# Editing a minibinder against a HECT domain-containing protein

A site made of a loop beside a helix poses a mixed chemical problem: backbone groups, nonpolar side chains and charges all lie close together, and a binder must compensate for the water it displaces from the polar ones. Here the site belonged to a HECT domain-containing protein from Champsocephalus.

Target sequence, possibly a single domain: MFPRLSATACSAKTALDHIEWPLELSSDDEGEYSMTVKSQVAEYLRQFIENASPTQLRQLVTFWVGWDVPMKGMQMHVVKGDFPRSSTCFLTLRLPGHHESYLDFAAQLEQCIATNETGFGLI

Starting 71-residue minibinder: NHMRKLKVKLLKKEQKMYEGILKALKRRLRILQKLVDKGDKAAKIEYDMVLPMAQRTNNRLWDIMYQISKN

Backbone model:
């Protein structure tokens, strides 16, 4: 029986505490999405993390950073695109801003992080 | 209800405070970036000290905005 000291690091609170939410230092990034849309996607992501099963949370963190333990500096951006994408070497998650409901957002994110983990990218 | 409205009022007051702080930190970072672009090494050191302060303030604002949205 192996104690999981890092299991508490995979909690929703721990994951949320490691996120660096979008910081705008210049107006260069304003052309993609408004702060209203970025705030809505941030709300969806927080809700997803708070409702995630332990398995889903591990899948999300692995998709985001390439490892199943949250890392400091996990960056989040809202960009044009059809699907969630990540750049694990930069600890960056890029989320689309076109979902009209949490359920649509969550279903797509669930599919993306589950497909990446299994290696079957069929759906 | 009265307690929920009071909580939101206090959160909005806090939001305004952190928005002011972040605006000042962003202004400082923009000034420092111009000096860094000209090769000012002291400005680079200060930039690297100020940037984490701006990031922490920004994260606090995102949290406040989320708390307001839940009420």
């Amino acid at each position: 029986m192996f104690p999981r000291l890092s299991a508490t690091a995979c909690s929703a609170k721990t994951a949320l505490d490691h996120i660096e939410w979008p910081l705008e230092l210049s107006s260069d990034d304003e052309g993609e999405y408004s702060m209203t849309v970025k705030s809505q996607v941030a709300e969806y992501l927080r809700q997803f993390i708070e409702n995630a099963s332990p398995t889903q949370l591990r899948q999300l963190v692995t998709f985001w950073v390439g490892w199943d333990v949250p890392m400091k500096g996990m960056q989040m951006h809202v960009v044009k695109g059809d699907f969630p994408r990540s750049s694990t070497c930069f600890l960056t998650l890029r989320l689309p801003g076109h979902h009209e409901s949490y359920l649509d957002f969550a279903a797509q994110l669930e599919q993306c992080i589950a497909t990446n983990e299994t290696g079957f990218g069929l759906i | 209800n009265h307690m929920r409205k009071l909580k939101v009022k206090l959160l909005k007051k806090e939001q305004k405070m952190y928005e002011g702080i972040l605006k000042a930190l962003k202004r400082r970072l923009r000034i420092l970036q111009k000096l860094v672009d000209k090769g000012d090494k002291a400005a680079k050191i200060e930039y690297d000290m100020v940037l984490p302060m701006a990031q922490r303030t920004n994260n606090r604002l995102w949290d406040i905005m989320y708390q307001i949205s839940k009420n």

The binder's second helix lay against target loop I19–L25 and the target's helical stretch M35–E50, while its first helix also reached the loop. Each variant was compared with the baseline, the best design up to that point. Every structure and every gain, loss or tie was computed rather than measured.

## L to R at position 51

With R replacing L51, predicted affinity rose. The leucine had only grazed target L23 and L25, whereas the arginine packed against L23. Its long chain may have supplied nonpolar contact while its charge suited the acidic loop. This variant became the baseline.

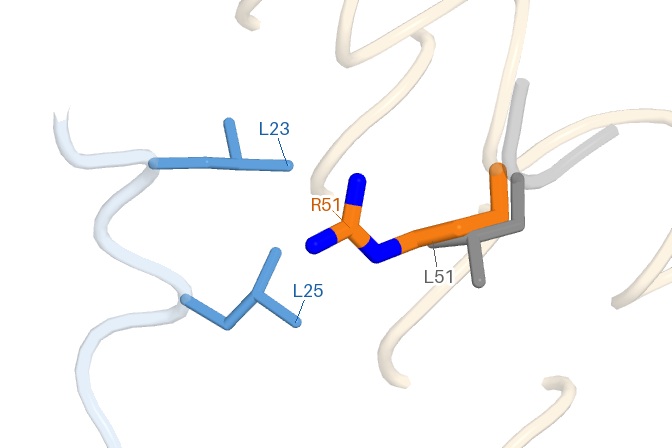
L to R at position 51, with the old side chain gray, the new one orange, and target L23 and L25 blue. Each close-up shows one of several predicted models, with close polar atoms joined by dashes; the description keeps to bonds found in a majority of the models.

## W to L at position 62

Exchanging W62 for L made predicted affinity fall sharply. The tryptophan had spanned loop and helix, touching target W21, P22, M35, K38, S39 and A42 and hydrogen-bonding to the P22 backbone. The variant could not be placed reliably, suggesting that leucine was too small for this surface.

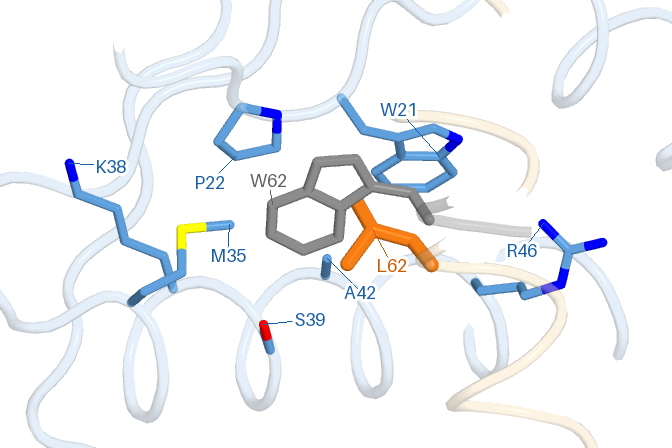
W to L at position 62, near target W21, P22 and M35.

## Y to M at position 47, Y to Q at position 66

The variant carrying M47 and Q66 greatly underperformed in silico. Binder Y47 had merely brushed target L25, but Y66 had lain against target E43, R46 and E50, hydrogen-bonding to E50. No dependable binding mode emerged. Losing the Y66 ring was the likelier cause, though neither edit was isolated.

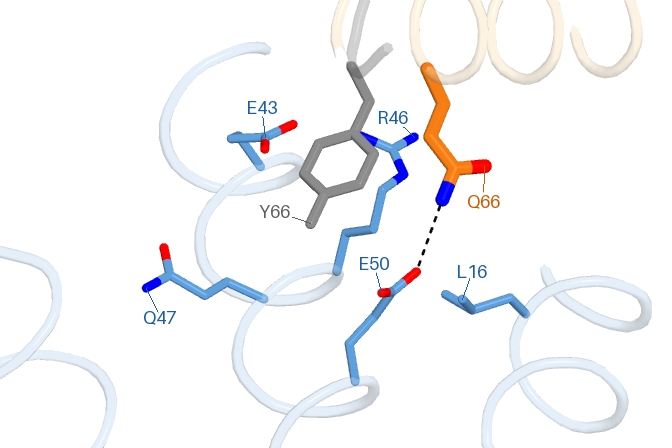
Y to Q at position 66, near target E43, R46 and E50.

## N to R at position 59, S to R at position 69

With arginines replacing N59 and S69, predicted affinity fell. Binder N59 had hydrogen-bonded to the backbone of target I19 and W21; R59 reached D17 and I19 instead, and binder Q55 also lost its W21 bond. New contacts, including a salt bridge from R69 to target E43, apparently did not compensate.

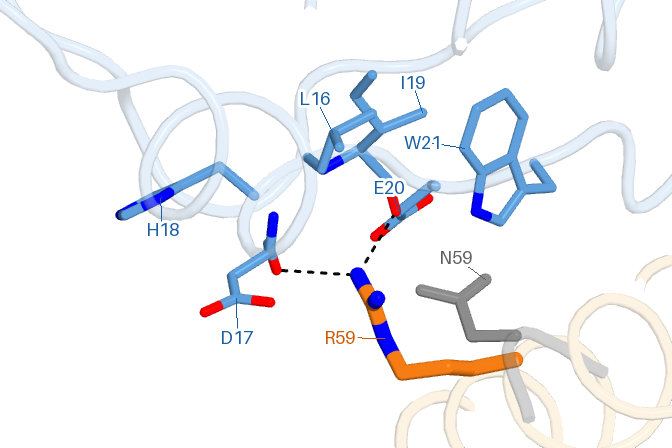
N to R at position 59, near target D17, I19 and W21.

## N to Y at position 58

Putting Y in place of N58 caused a steep fall in predicted affinity. The small amide had hydrogen-bonded to the backbone of target W21 and P22 while resting on L23. A bulky ring probably could not reproduce that geometry, and the variant's placement was uncertain.

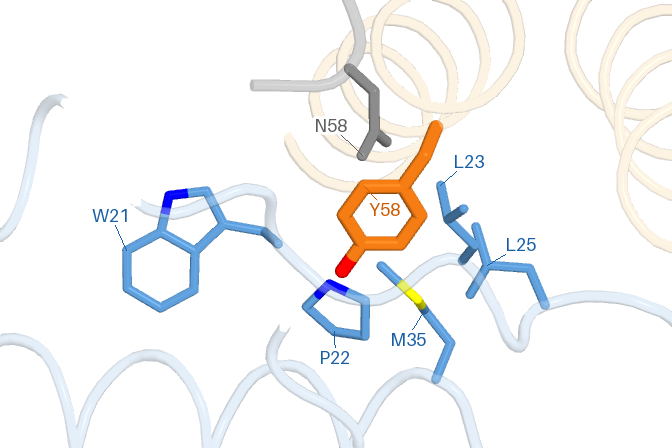
N to Y at position 58, near target W21, P22 and L23.

## S to K at position 69

Replacing S69 with K left predicted affinity essentially unchanged. A marginal contact with target E43 became a salt bridge, but binder R51 and Y66 lost packing against target L23 and E50, respectively. Exposed charge pairs often add little because water already stabilizes both partners. The baseline kept S69.

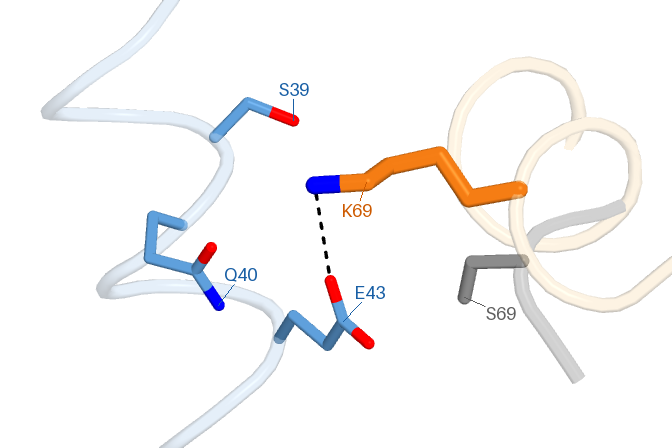
S to K at position 69, near target S39, Q40 and E43.

## L to A at position 22, D to G at position 63

Together, A22 and G63 underperformed the baseline in silico by a wide margin. The salt bridge from binder D63 to target R46 disappeared, as did binder L22's light touch on target L23 and binder K26's bond to the target E24 backbone. Glycine can also destabilize helices, but either edit could have contributed.

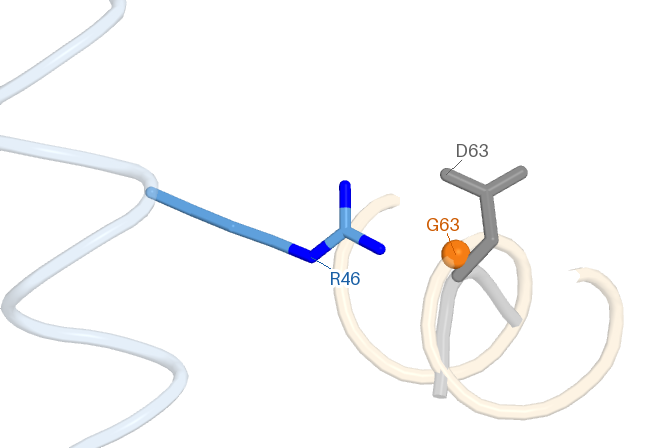
D to G at position 63, near target R46.

## W to Y at position 62, D to E at position 63

The variant with Y62 and E63 outperformed the baseline in silico. Tyrosine preserved most of tryptophan's packing, glutamate maintained the salt bridge to target R46, and binder M65 gained contact with target M35 and S39. Set beside the leucine result, this suggested that position 62 suited an aromatic ring. Both edits were carried forward.

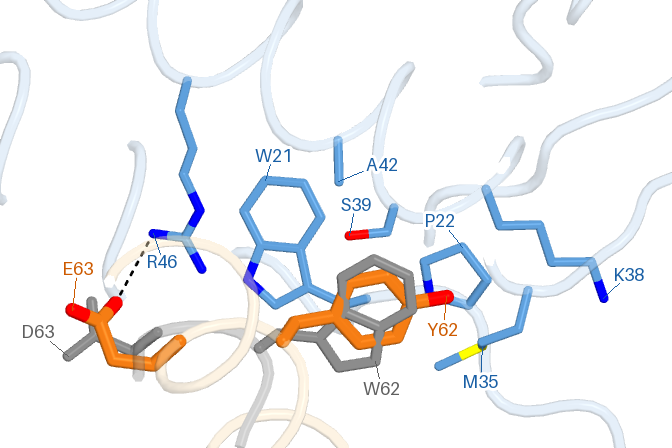
W to Y at position 62 and D to E at position 63, near target W21, M35 and R46.

## A to I at position 54

When A54 became I, predicted affinity fell. Isoleucine packed against target L23, which alanine had scarcely reached, but binder Q55 lost both its L23 contact and its bond to the target W21 backbone. The added bulk may have crowded its neighbor.

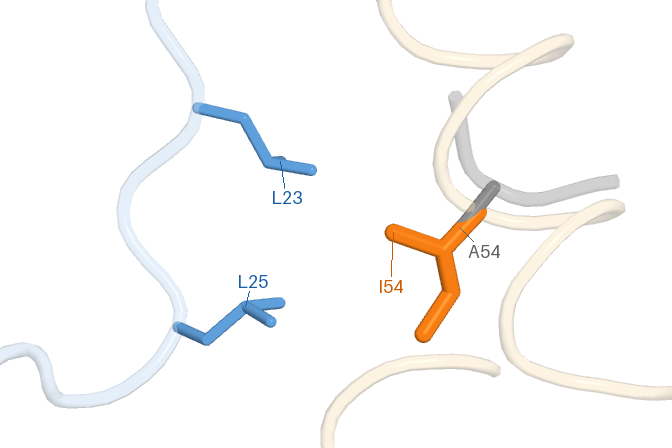
A to I at position 54, near target L23 and L25.

## R to L at position 30, Q to I at position 55

With L30 and I55, predicted affinity held about level. Binder L30 packed on target L25, previously only skimmed, while I55 kept contact with target E20 but gave up L23 and the W21 backbone bond. The gain may have offset the losses. Neither edit was retained.

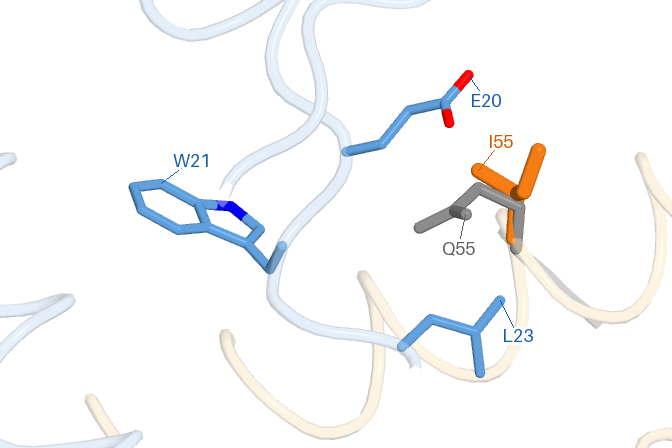
Q to I at position 55, near target E20, W21 and L23.

## Q to Y at position 55, Y to Q at position 66

Combining Y55 with Q66 sent predicted affinity far down. The edits removed an amide bonded to the target W21 backbone and a ring lying against target E43 and R46, and no trustworthy complex resulted. Q66 had again accompanied a large loss, though again with another edit.

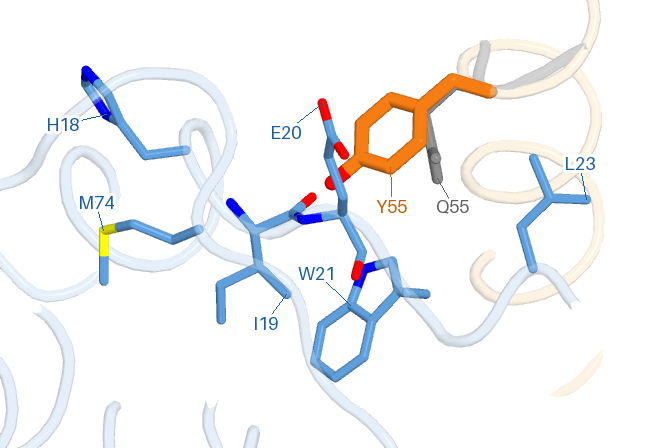
Q to Y at position 55, overlaid on the baseline's pose near target E20, W21 and L23.

## N to V at position 59, S to Y at position 69

The variant bearing V59 and Y69 underperformed severely in silico. Valine's side chain could not replace binder N59's hydrogen bonds to the target loop, and tyrosine added bulk where S69 had bonded to target E43. With the binding geometry unresolved, either explanation remained possible.

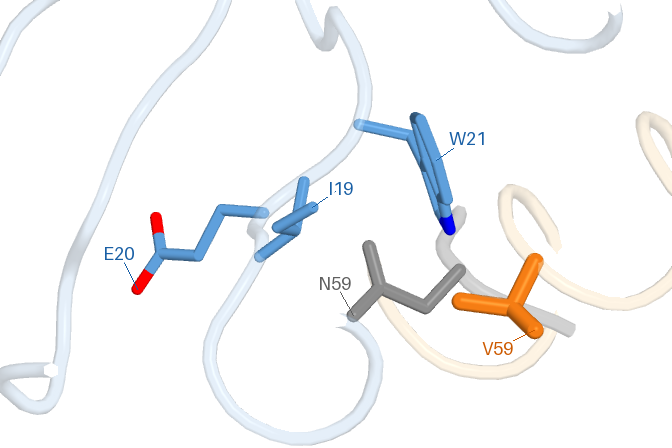
N to V at position 59, near target I19, E20 and W21.

## N to Y at position 59, Y to R at position 66

On introducing Y59 and R66, predicted affinity fell steeply. Binder Y59 still touched target W21, but the backbone bonds from binder positions 55 and 59 vanished. R66 paired with target E43, yet lost the E50 hydrogen bond and sat near positively charged R46. Missing bonds and repulsion plausibly both mattered.

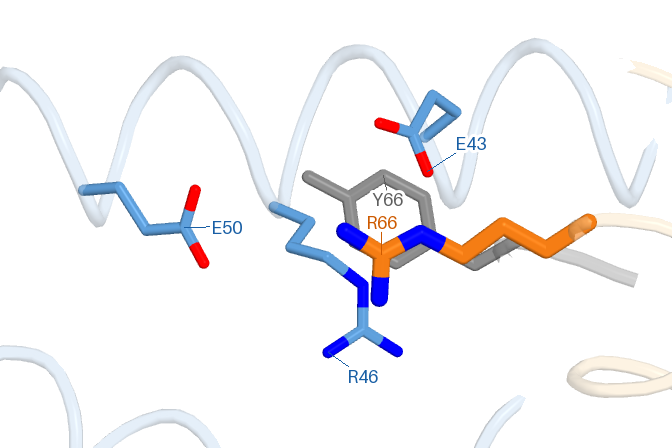
Y to R at position 66, near target E43, R46 and E50.

## L to I at position 22, E to D at position 63

Pairing I22 with a return to D63 raised predicted affinity. The edited residues' own contacts did not explain this: I22 still only grazed target L23, and D63 still paired with target R46. Elsewhere, binder K26 gained a backbone bond to target L23, and binder R30 to target E24 and L25, perhaps through a shift of the first helix. Both edits entered the baseline.

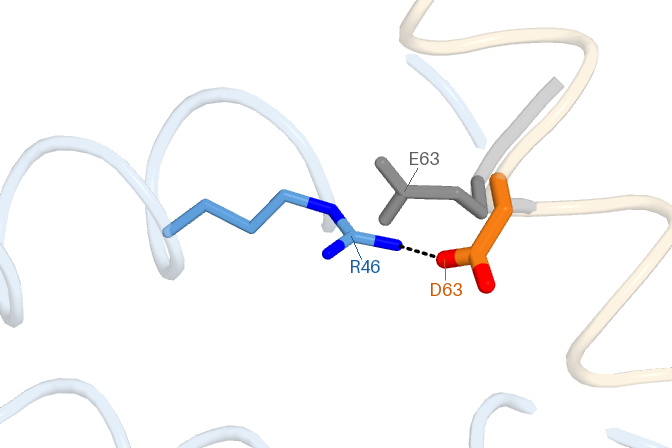
E to D at position 63, near target R46.

## Q to R at position 55, Y to M at position 62

With R55 and M62, the variant heavily underperformed in silico. It lacked both the amide that had bonded to the target W21 backbone and the ring that had bridged loop and helix, and it found no reliable orientation. This fitted an aromatic preference at position 62 without isolating it.

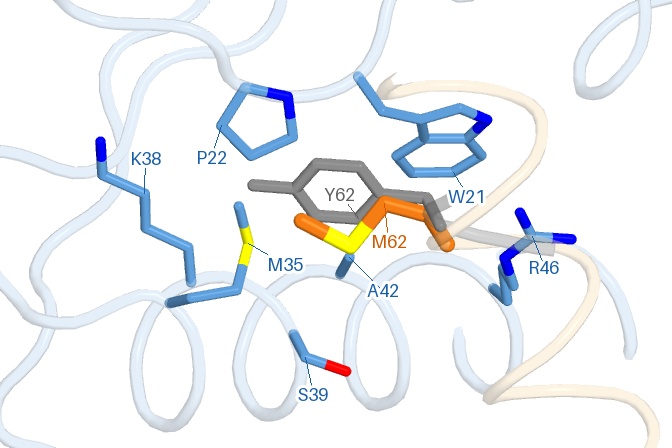
Y to M at position 62, near target W21, P22 and M35.

## L to K at position 35, V to A at position 36

Installing K35 and A36 made no appreciable difference to predicted affinity. Neither binder position touched the target consistently, before or after. Binder K26 gained a salt bridge to target E30, while some bonds to the loop backbone were lost. The baseline stood.

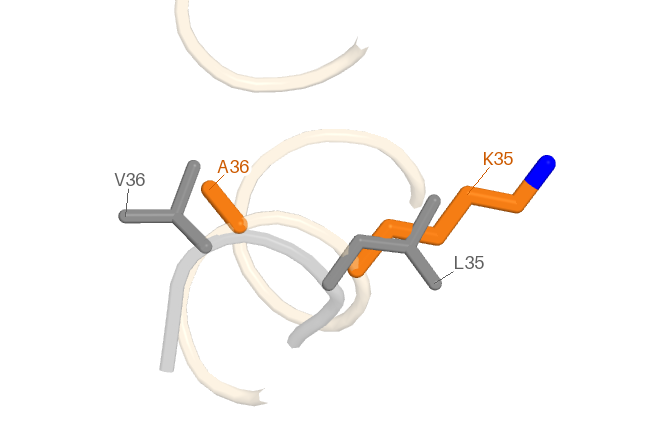
L to K at position 35 and V to A at position 36, with no target residue near enough to draw.

## N to D at position 58, D to E at position 63

With D58 and E63, predicted affinity fell drastically, and the complex was poorly defined. E63 had been tolerated earlier, which pointed toward D58. Aspartate matches asparagine in size but cannot donate side-chain hydrogen bonds to backbone carbonyls, and its charge probably clashed with the acidic target loop.

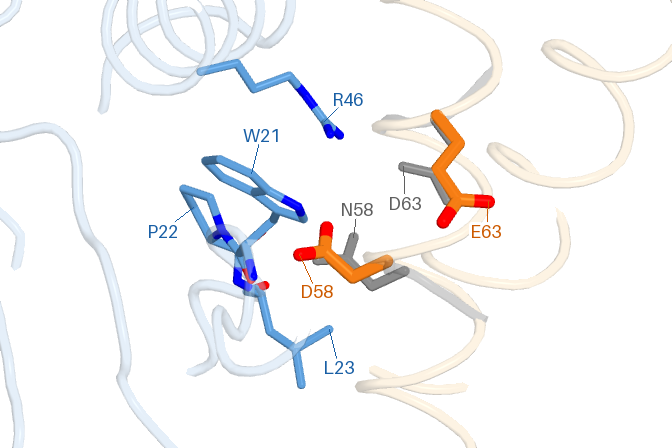
N to D at position 58 and D to E at position 63, overlaid on the baseline's pose near target W21, P22 and R46.

## The final design and the target's preferences

Best design overall: NHMRKLKVKLLKKEQKMYEGIIKALKRRLRILQKLVDKGDKAAKIEYDMVRPMAQRTNNRLYDIMYQISKN

This design far outperformed the start in silico, with a confidently modelled interface. Its net edits were L to I at position 22, L to R at position 51 and W to Y at position 62.

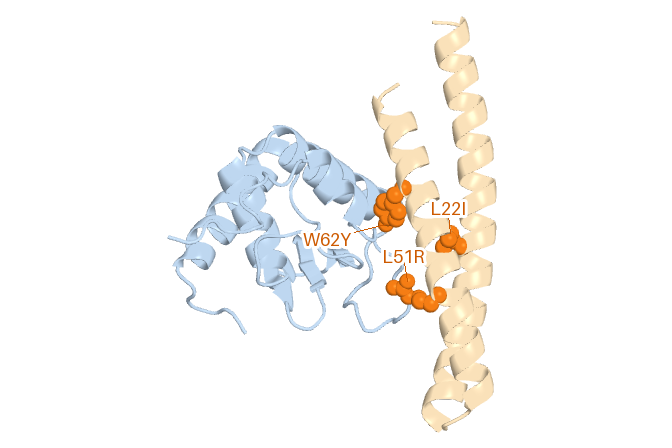
The final complex, with the target pale blue, the binder pale orange and side chains differing from the start as orange spheres.

The predictions favored small amides at binder positions 58 and 59, hydrogen-bonded to the target loop's backbone, although only N58 was tested alone. Binder K26, R30 and Q55 added further backbone bonds, with the latter two appearing more replaceable. R51 suited the loop's mixed character, packing on target L23 and pairing with E20.

Toward the target helix, the predictions favored an aromatic ring at binder position 62, flanked by nonpolar L61 and M65. Paired edits also supported an acid at position 63, facing target R46, and tyrosine at position 66. The models disfavored bulk at position 54, loss of either asparagine and nonaromatic replacements at position 62, and an added salt bridge at position 69 brought no predicted gain.